Client: The target is a MoaD/ThiS family protein from Pseudomonadota: MSGTIELRAFMGLTDVFKERQWTNPTFFPLDQEVTGAELMAQLDIPMARVEVIFINRLAIAADDAVIQPGDRVALVPPGVPGPHRYLLGFKNRKD

The starting antibody Fv is: VH: EVQLQQSGAELVRPGASVKLSCTTSGFSIIYLPIHWVKQRPEQGLEWIGRLKPLVNTIKYDPKFQGKATITVDTSSNTAYLHLSSLTSEDTAVYYCDGSKLFSTITYWGPGTSVTVSS VL: DIVMTQSPSSLTVTTGEKVTMTCKSSQSLLFSPRGKYKLTWYQQKPGQSPKLLIYWASTRASGVPDRFTGSGSGTDFTLSISGVQAEDLAVYYCQNDQYIPYTFGAGTKLELK

A model of the two together, with the target as the first chain:
Amino acid sequence: MSGTIELRAFMGLTDVFKERQWTNPTFFPLDQEVTGAELMAQLDIPMARVEVIFINRLAIAADDAVIQPGDRVALVPPGVPGPHRYLLGFKNRKD
Amino acid sequence: EVQLQQSGAELVRPGASVKLSCTTSGFSIIYLPIHWVKQRPEQGLEWIGRLKPLVNTIKYDPKFQGKATITVDTSSNTAYLHLSSLTSEDTAVYYCDGSKLFSTITYWGPGTSVTVSS
Amino acid sequence: DIVMTQSPSSLTVTTGEKVTMTCKSSQSLLFSPRGKYKLTWYQQKPGQSPKLLIYWASTRASGVPDRFTGSGSGTDFTLSISGVQAEDLAVYYCQNDQYIPYTFGAGTKLELK
Repeated sequence: MSGTIELRAFMGLTDVFKERQWTNPTFFPLDQEVTGAELMAQLDIPMARVEVIFINRLAIAADDAVIQPGDRVALVPPGVPGPHRYLLGFKNRKD
Repeated sequence: EVQLQQSGAELVRPGASVKLSCTTSGFSIIYLPIHWVKQRPEQGLEWIGRLKPLVNTIKYDPKFQGKATITVDTSSNTAYLHLSSLTSEDTAVYYCDGSKLFSTITYWGPGTSVTVSS
Repeated sequence: DIVMTQSPSSLTVTTGEKVTMTCKSSQSLLFSPRGKYKLTWYQQKPGQSPKLLIYWASTRASGVPDRFTGSGSGTDFTLSISGVQAEDLAVYYCQNDQYIPYTFGAGTKLELK
């Protein structure tokens, strides 16, 4: 059982990783379930900079995300075009 | 198991500076946010500030800005609290406490006594 | 700037009694994503470091006896000890863990009669 998560940044969020001298993906310990909000707060990433979180290739709205130890997590910023958001499987695609 | 060790007692004169250390074992300090807490004799606890080494951020209670400076040496798993321009009001026990990133469970150091004597 | 107000400042009790102490914050400590309050209780015995007792207002830390119960919501929180024992003699502090600065209450001292 892995007590870590894999974290990847997309698009403009990659600059955050570069500034911190993190690899993309980067890995860090996680011993228990955390919400997307907790993840962002602990990483000092404003919620406004992330619209969708991919967890093990499944797209979930950042506000609804729950991350488990061992998950592969990707952060996606706002601005994905509306029609393509549906194809990407955004959970809260409605207005 | 995470353990925090703190440097020994300090007896210093007013106007001097002191640098206190907090060394972690059993877990890398990179993933262990460190808080510093002051407790004056016969008084309660005051939060000084927090360091997050992973994201290299530090936050202070405004009361301690200019008095306290928090730093870290990740290669030695050691956080530091620097106190400047010491007065009798700085006489206290200074604790470090830490929690793993994304955790609410805290580990406390034994505290370092600082006595400012004129 | 969250002010944490604890009362009473001290309690003198006999072993086996139930005690209750309160902690009031000047603002709600709600953490909306979990629907829980970031209010933490610590126990500090004489000559020792503080030890974690209760977090999320009501969750006991590992190894904390069942006689300790945290409760409350919004701005009003309570720590109760059912059947106080000699080893419970300490000062109890609440802390705001929601908003920087993470302020502590002034403490409630529990003493034996």

How does it sit?

Consultant: All structures and binding effects here come from prediction, not laboratory measurement. H: and L: mark the antibody's heavy and light chains, each numbered sequentially; unprefixed residues are the target's.

In CDR-H3, H:F102 lies against F28, L30, V34, L39 and Q42, with H:L101 also touching Q42. In CDR-H2, H:L54 and H:V55 pack around W22, while H:K52 and H:T57 engage D44. CDR-H1's H:Y31 meets F28 and P29, and CDR-L1 reaches the helix bearing A37 and E38.

Client: What does H:F102L do?

Consultant: It is predicted to bind far worse. Phenylalanine spans a largely hydrophobic patch and hydrogen-bonds to Q32 through its backbone. Leucine yields no reliable pose, perhaps because it covers too little of that patch.

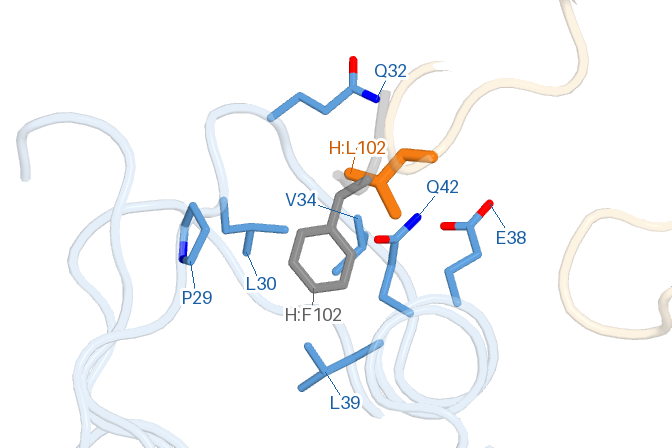
H:F102L near L30, V34, L39 and Q42, with the old side chain gray, the new one orange and target residues blue. Each close-up shows one of several predicted models, with close polar atoms joined by dashes; the text counts only contacts that most of the models share.

Client: And H:T57Y?

Consultant: This candidate is also predicted to bind far worse. Threonine hydrogen-bonds to D44, whereas tyrosine leaves the placement uncertain. Its hydroxyl sits on a bulky ring that may not fit here.

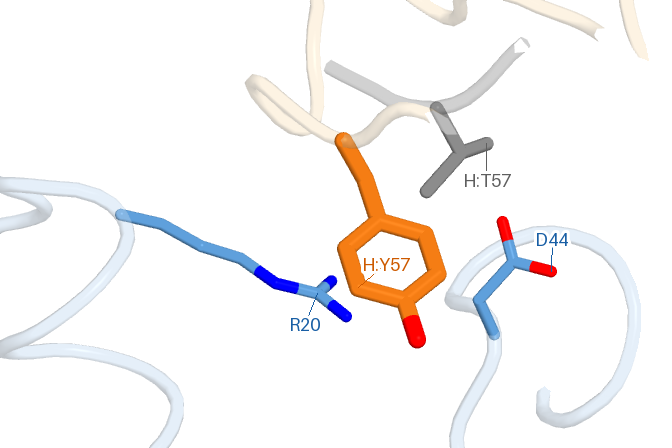
H:T57Y beside R20 and D44.

Client: What about L:R34F, in CDR-L1?

Consultant: The prediction is much worse binding. Arginine forms a salt bridge with E38 and a hydrogen bond to the E33 backbone. Phenylalanine can make neither, which may explain why no convincing pose emerges.

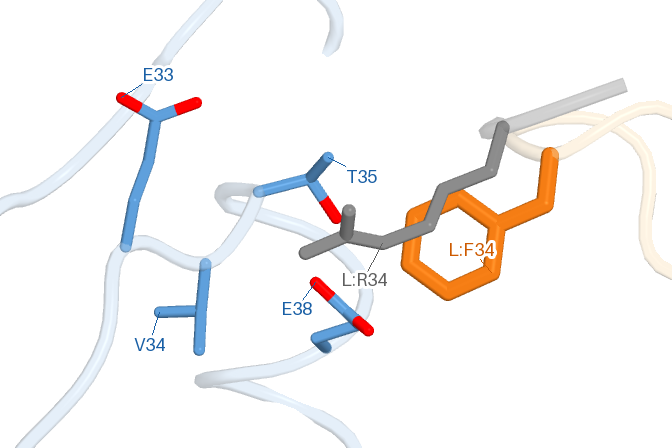
L:R34F with E33, T35 and E38.

Client: How does L:F31S fare?

Consultant: It is predicted to bind worse. The ring rests on E38, while serine makes no lasting contact, presumably being too short.

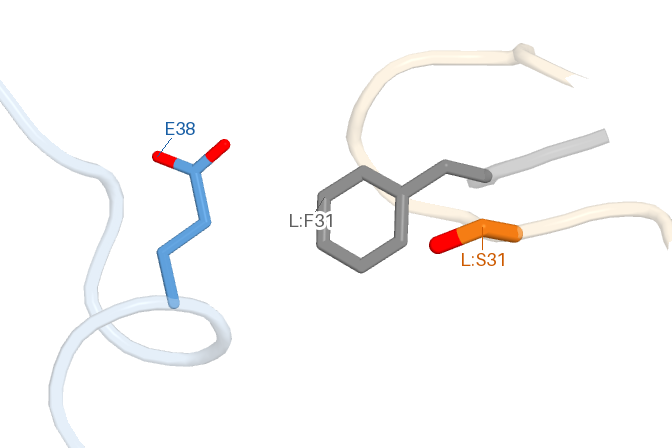
L:F31S next to E38.

Client: And L:P33K?

Consultant: This one is predicted to bind better and becomes the current lead. Proline packs only on A37. Lysine reaches T35 and D63, forming a salt bridge with D63 and a hydrogen bond to its backbone. A long, positive side chain seems suited to this acidic spot.

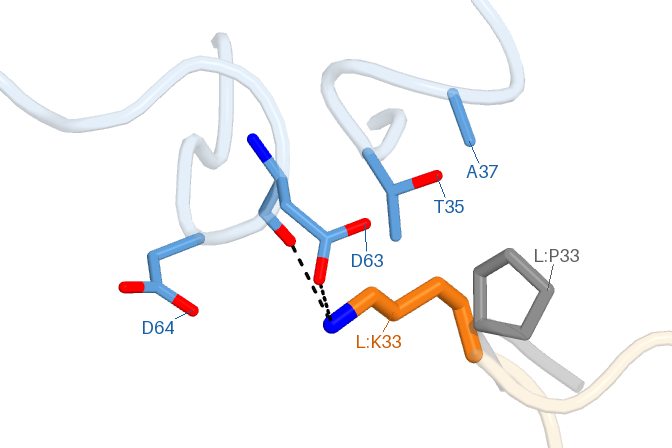
L:P33K among T35, A37, D63 and D64.

Client: What happens on adding H:N56R?

Consultant: It is predicted to bind better still, so the current lead now carries both mutations. Asparagine merely grazes E19; arginine packs along R20 and Q21, hydrogen-bonding to the R20 backbone and to Q21. H:L54 also gains a backbone hydrogen bond to W22. The new contacts apparently outweigh losing the L:R34 salt bridge and the L:K33 bond to the D63 backbone.

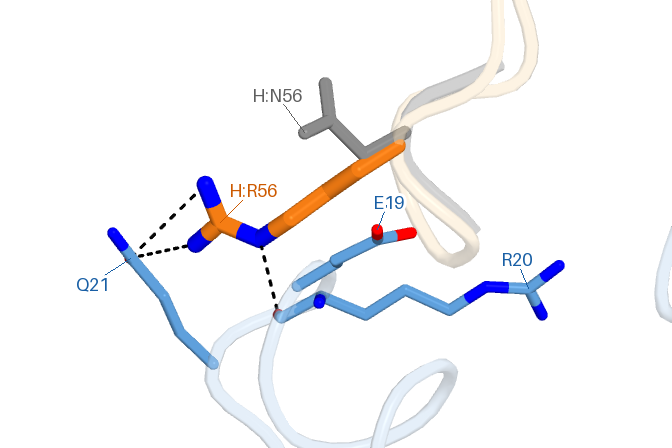
H:N56R alongside E19, R20 and Q21.

Client: Does H:L54M change anything?

Consultant: It is predicted to bind about as well as the current lead, which stays. Methionine keeps leucine's packing on F28 and P29, though not the backbone bond to W22. Either hydrophobic side chain seems to serve.

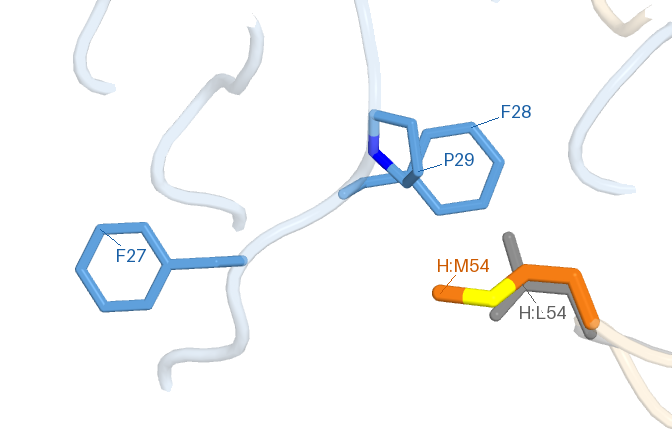
H:L54M by F27, F28 and P29.

Client: What about H:R56A?

Consultant: Far worse binding is predicted. Alanine loses arginine's hold on R20 and Q21, and the H:L54 bond to W22 goes too, although CDR-L1 regains some contacts. As with asparagine, a short side chain probably lacks the reach.

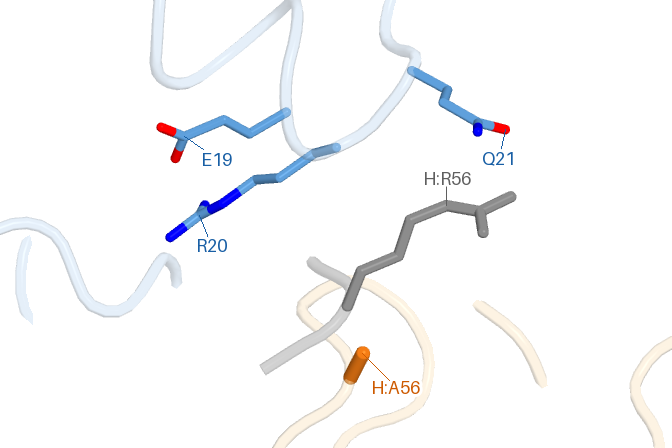
H:R56A with E19, R20 and Q21.

Client: And L:S32G, in CDR-L1?

Consultant: It is predicted to bind worse. Serine only brushes A37, and glycine has no stable contact, so the local change explains little. Glycine may loosen the loop; heavy-chain contacts also shift, with H:V55 losing its backbone bond to R20.

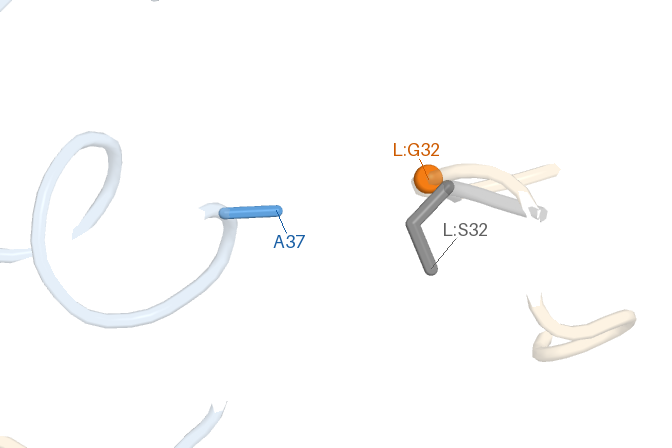
L:S32G near A37.

Client: How does H:K52L compare?

Consultant: It is predicted to bind far worse than the current lead. Lysine forms a salt bridge with D44 and hydrogen-bonds to the backbone of A41 and Q42, in a helix. Leucine has neither charge nor a side-chain donor, and gives no dependable pose.

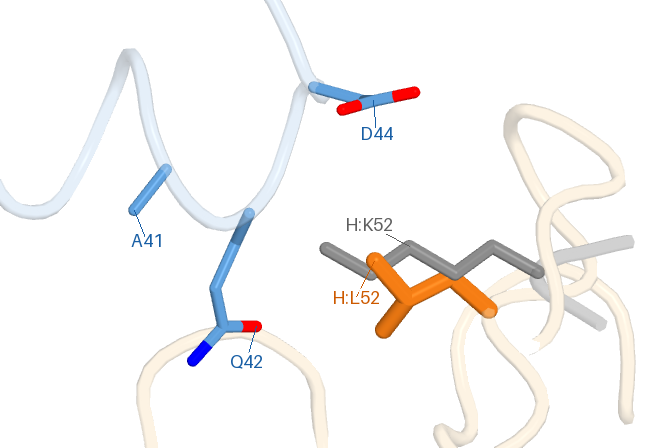
H:K52L facing A41, Q42 and D44.

Client: What does H:L54Q do?

Consultant: The candidate is predicted to bind much worse. Leucine's packing on F28 and P29 gives way to an uncertain pose. Since similarly sized methionine is tolerated, glutamine's polarity is the likely problem.

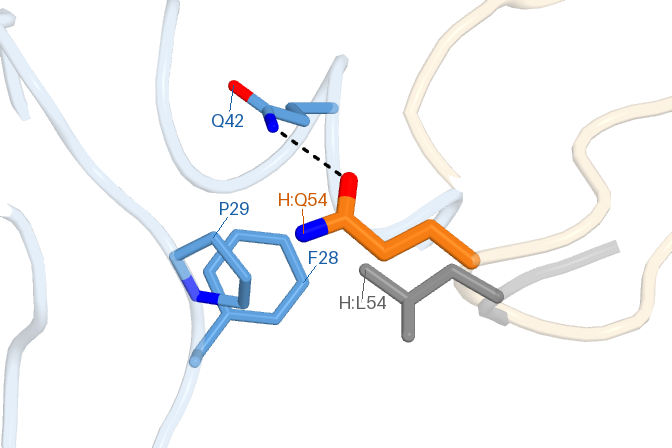
H:L54Q near F28, P29 and Q42.

Client: And H:K52Y?

Consultant: Again the prediction is far worse binding, and the placement is unreliable. Tyrosine can donate a hydrogen bond, but its neutral, rigid ring is probably a poor substitute for lysine between A41, Q42 and D44.

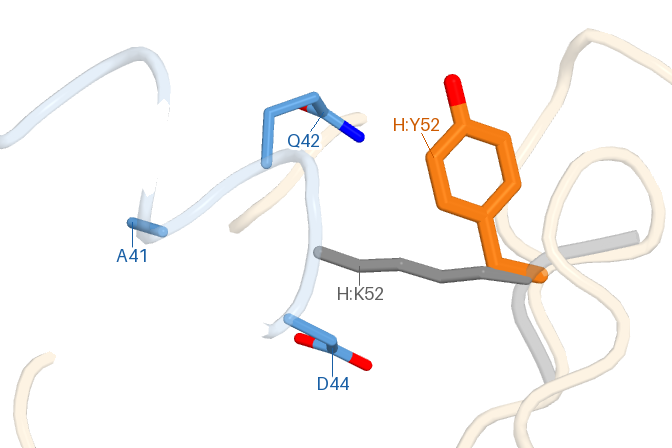
H:K52Y laid onto the earlier design's pose, with A41, Q42 and D44.

Client: What about H:L101T, in CDR-H3?

Consultant: It is predicted to bind far worse. Leucine packs on P29 and Q42, while the smaller, more polar threonine keeps no consistent contact. Neighbouring H:F102 also loses F28, L30 and L39, suggesting that leucine helps seat the ring.

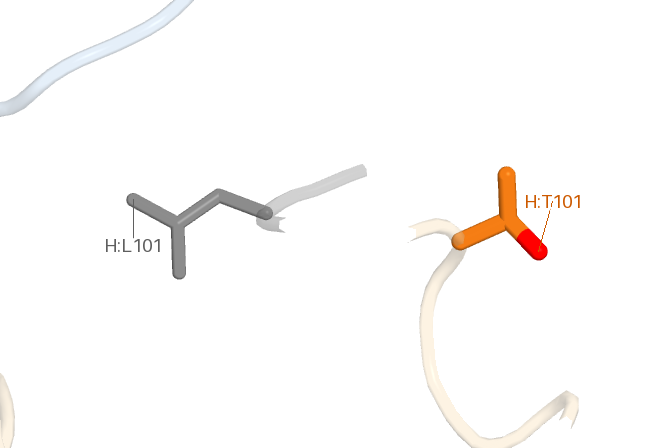
H:L101T, with the old binder laid onto the new pose and no target residue close enough to draw.

Client: And H:F102I?

Consultant: Much worse binding is predicted here too. Isoleucine touches L30, Q32 and Q42 but gives up F28, V34, E38 and L39, and H:L101 loses P29. Taken with the leucine candidate, this suggests that hydrophobicity is insufficient without the ring's breadth.

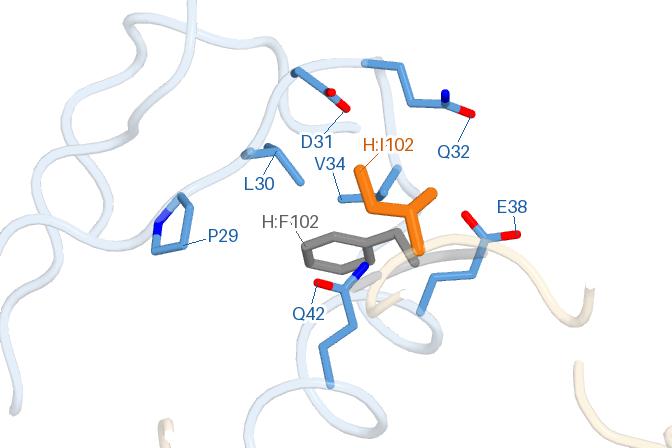
H:F102I amid L30, Q32, V34, E38 and Q42.

Client: How does H:K52N fare?

Consultant: It is predicted to bind far worse. Asparagine retains the bond to the Q42 backbone but loses A41 and D44, and the salt bridge from H:R50 to D44 disappears as well. Every replacement here removes lysine's charge and flexible reach, so those probably matter.

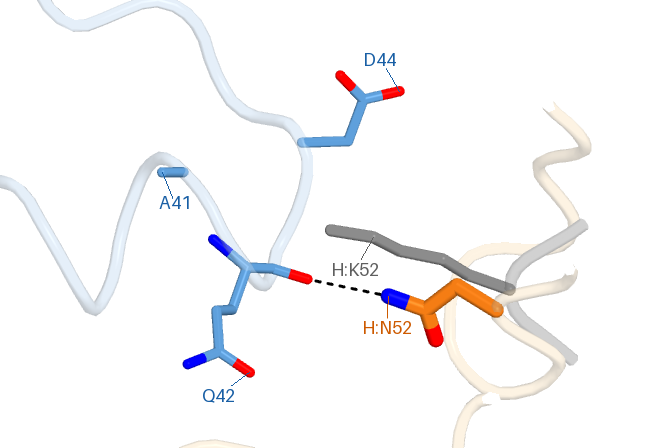
H:K52N beside A41, Q42 and D44.

Client: What does H:V55M do?

Consultant: It is predicted to bind better and becomes the current lead. Like valine, methionine packs on R20, W22, F28 and L43 and keeps the backbone bond to R20. Unchanged partners leave the gain unexplained, though a longer, flexible side chain may fill the space more snugly.

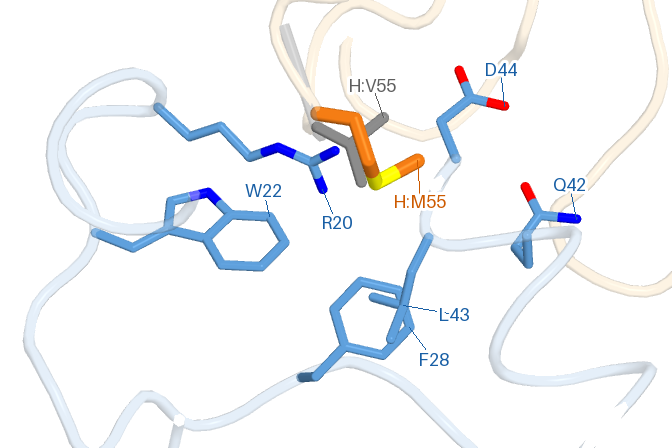
H:V55M among R20, W22, F28 and L43.

Client: Which design comes out best?

Consultant: The one combining L:P33K, H:N56R and H:V55M. It is predicted to bind far better than the start, with a confidently modelled interface. In it, L:K33 pairs with D64 rather than D63, L:K36 pairs with E38, and L:R34 packs on T35.

Its sequences are: VH: EVQLQQSGAELVRPGASVKLSCTTSGFSIIYLPIHWVKQRPEQGLEWIGRLKPLMRTIKYDPKFQGKATITVDTSSNTAYLHLSSLTSEDTAVYYCDGSKLFSTITYWGPGTSVTVSS VL: DIVMTQSPSSLTVTTGEKVTMTCKSSQSLLFSKRGKYKLTWYQQKPGQSPKLLIYWASTRASGVPDRFTGSGSGTDFTLSISGVQAEDLAVYYCQNDQYIPYTFGAGTKLELK

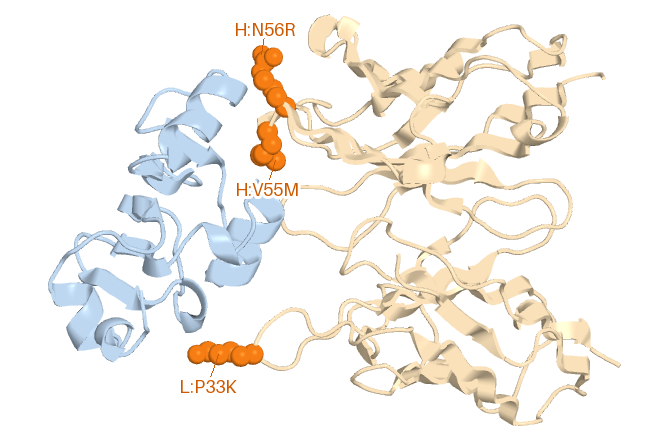
The whole final complex, with the target pale blue, the binder pale orange and side chains that differ from the start as orange spheres.

Client: So what does this target want from a binder?

Consultant: The predictions favor a hydrophobic centre with positive side chains around it. The centre takes phenylalanine at H:102 against F28, L30, V34 and L39, leucine at H:101, leucine or methionine at H:54 on F28 and P29, and methionine at H:55 by W22 and L43.

Around it, they favor lysine at H:52 and threonine at H:57 for D44, arginine at H:56 for R20 and Q21, and lysine at L:33 for D63 or D64. CDR-L1 does best keeping L:F31, L:S32 and L:R34.

They disfavor smaller side chains at H:102, H:56 and L:31, polar ones at H:54 and H:101, glycine at L:32, a bulky ring at H:57, and neutral replacements at H:52 or L:34.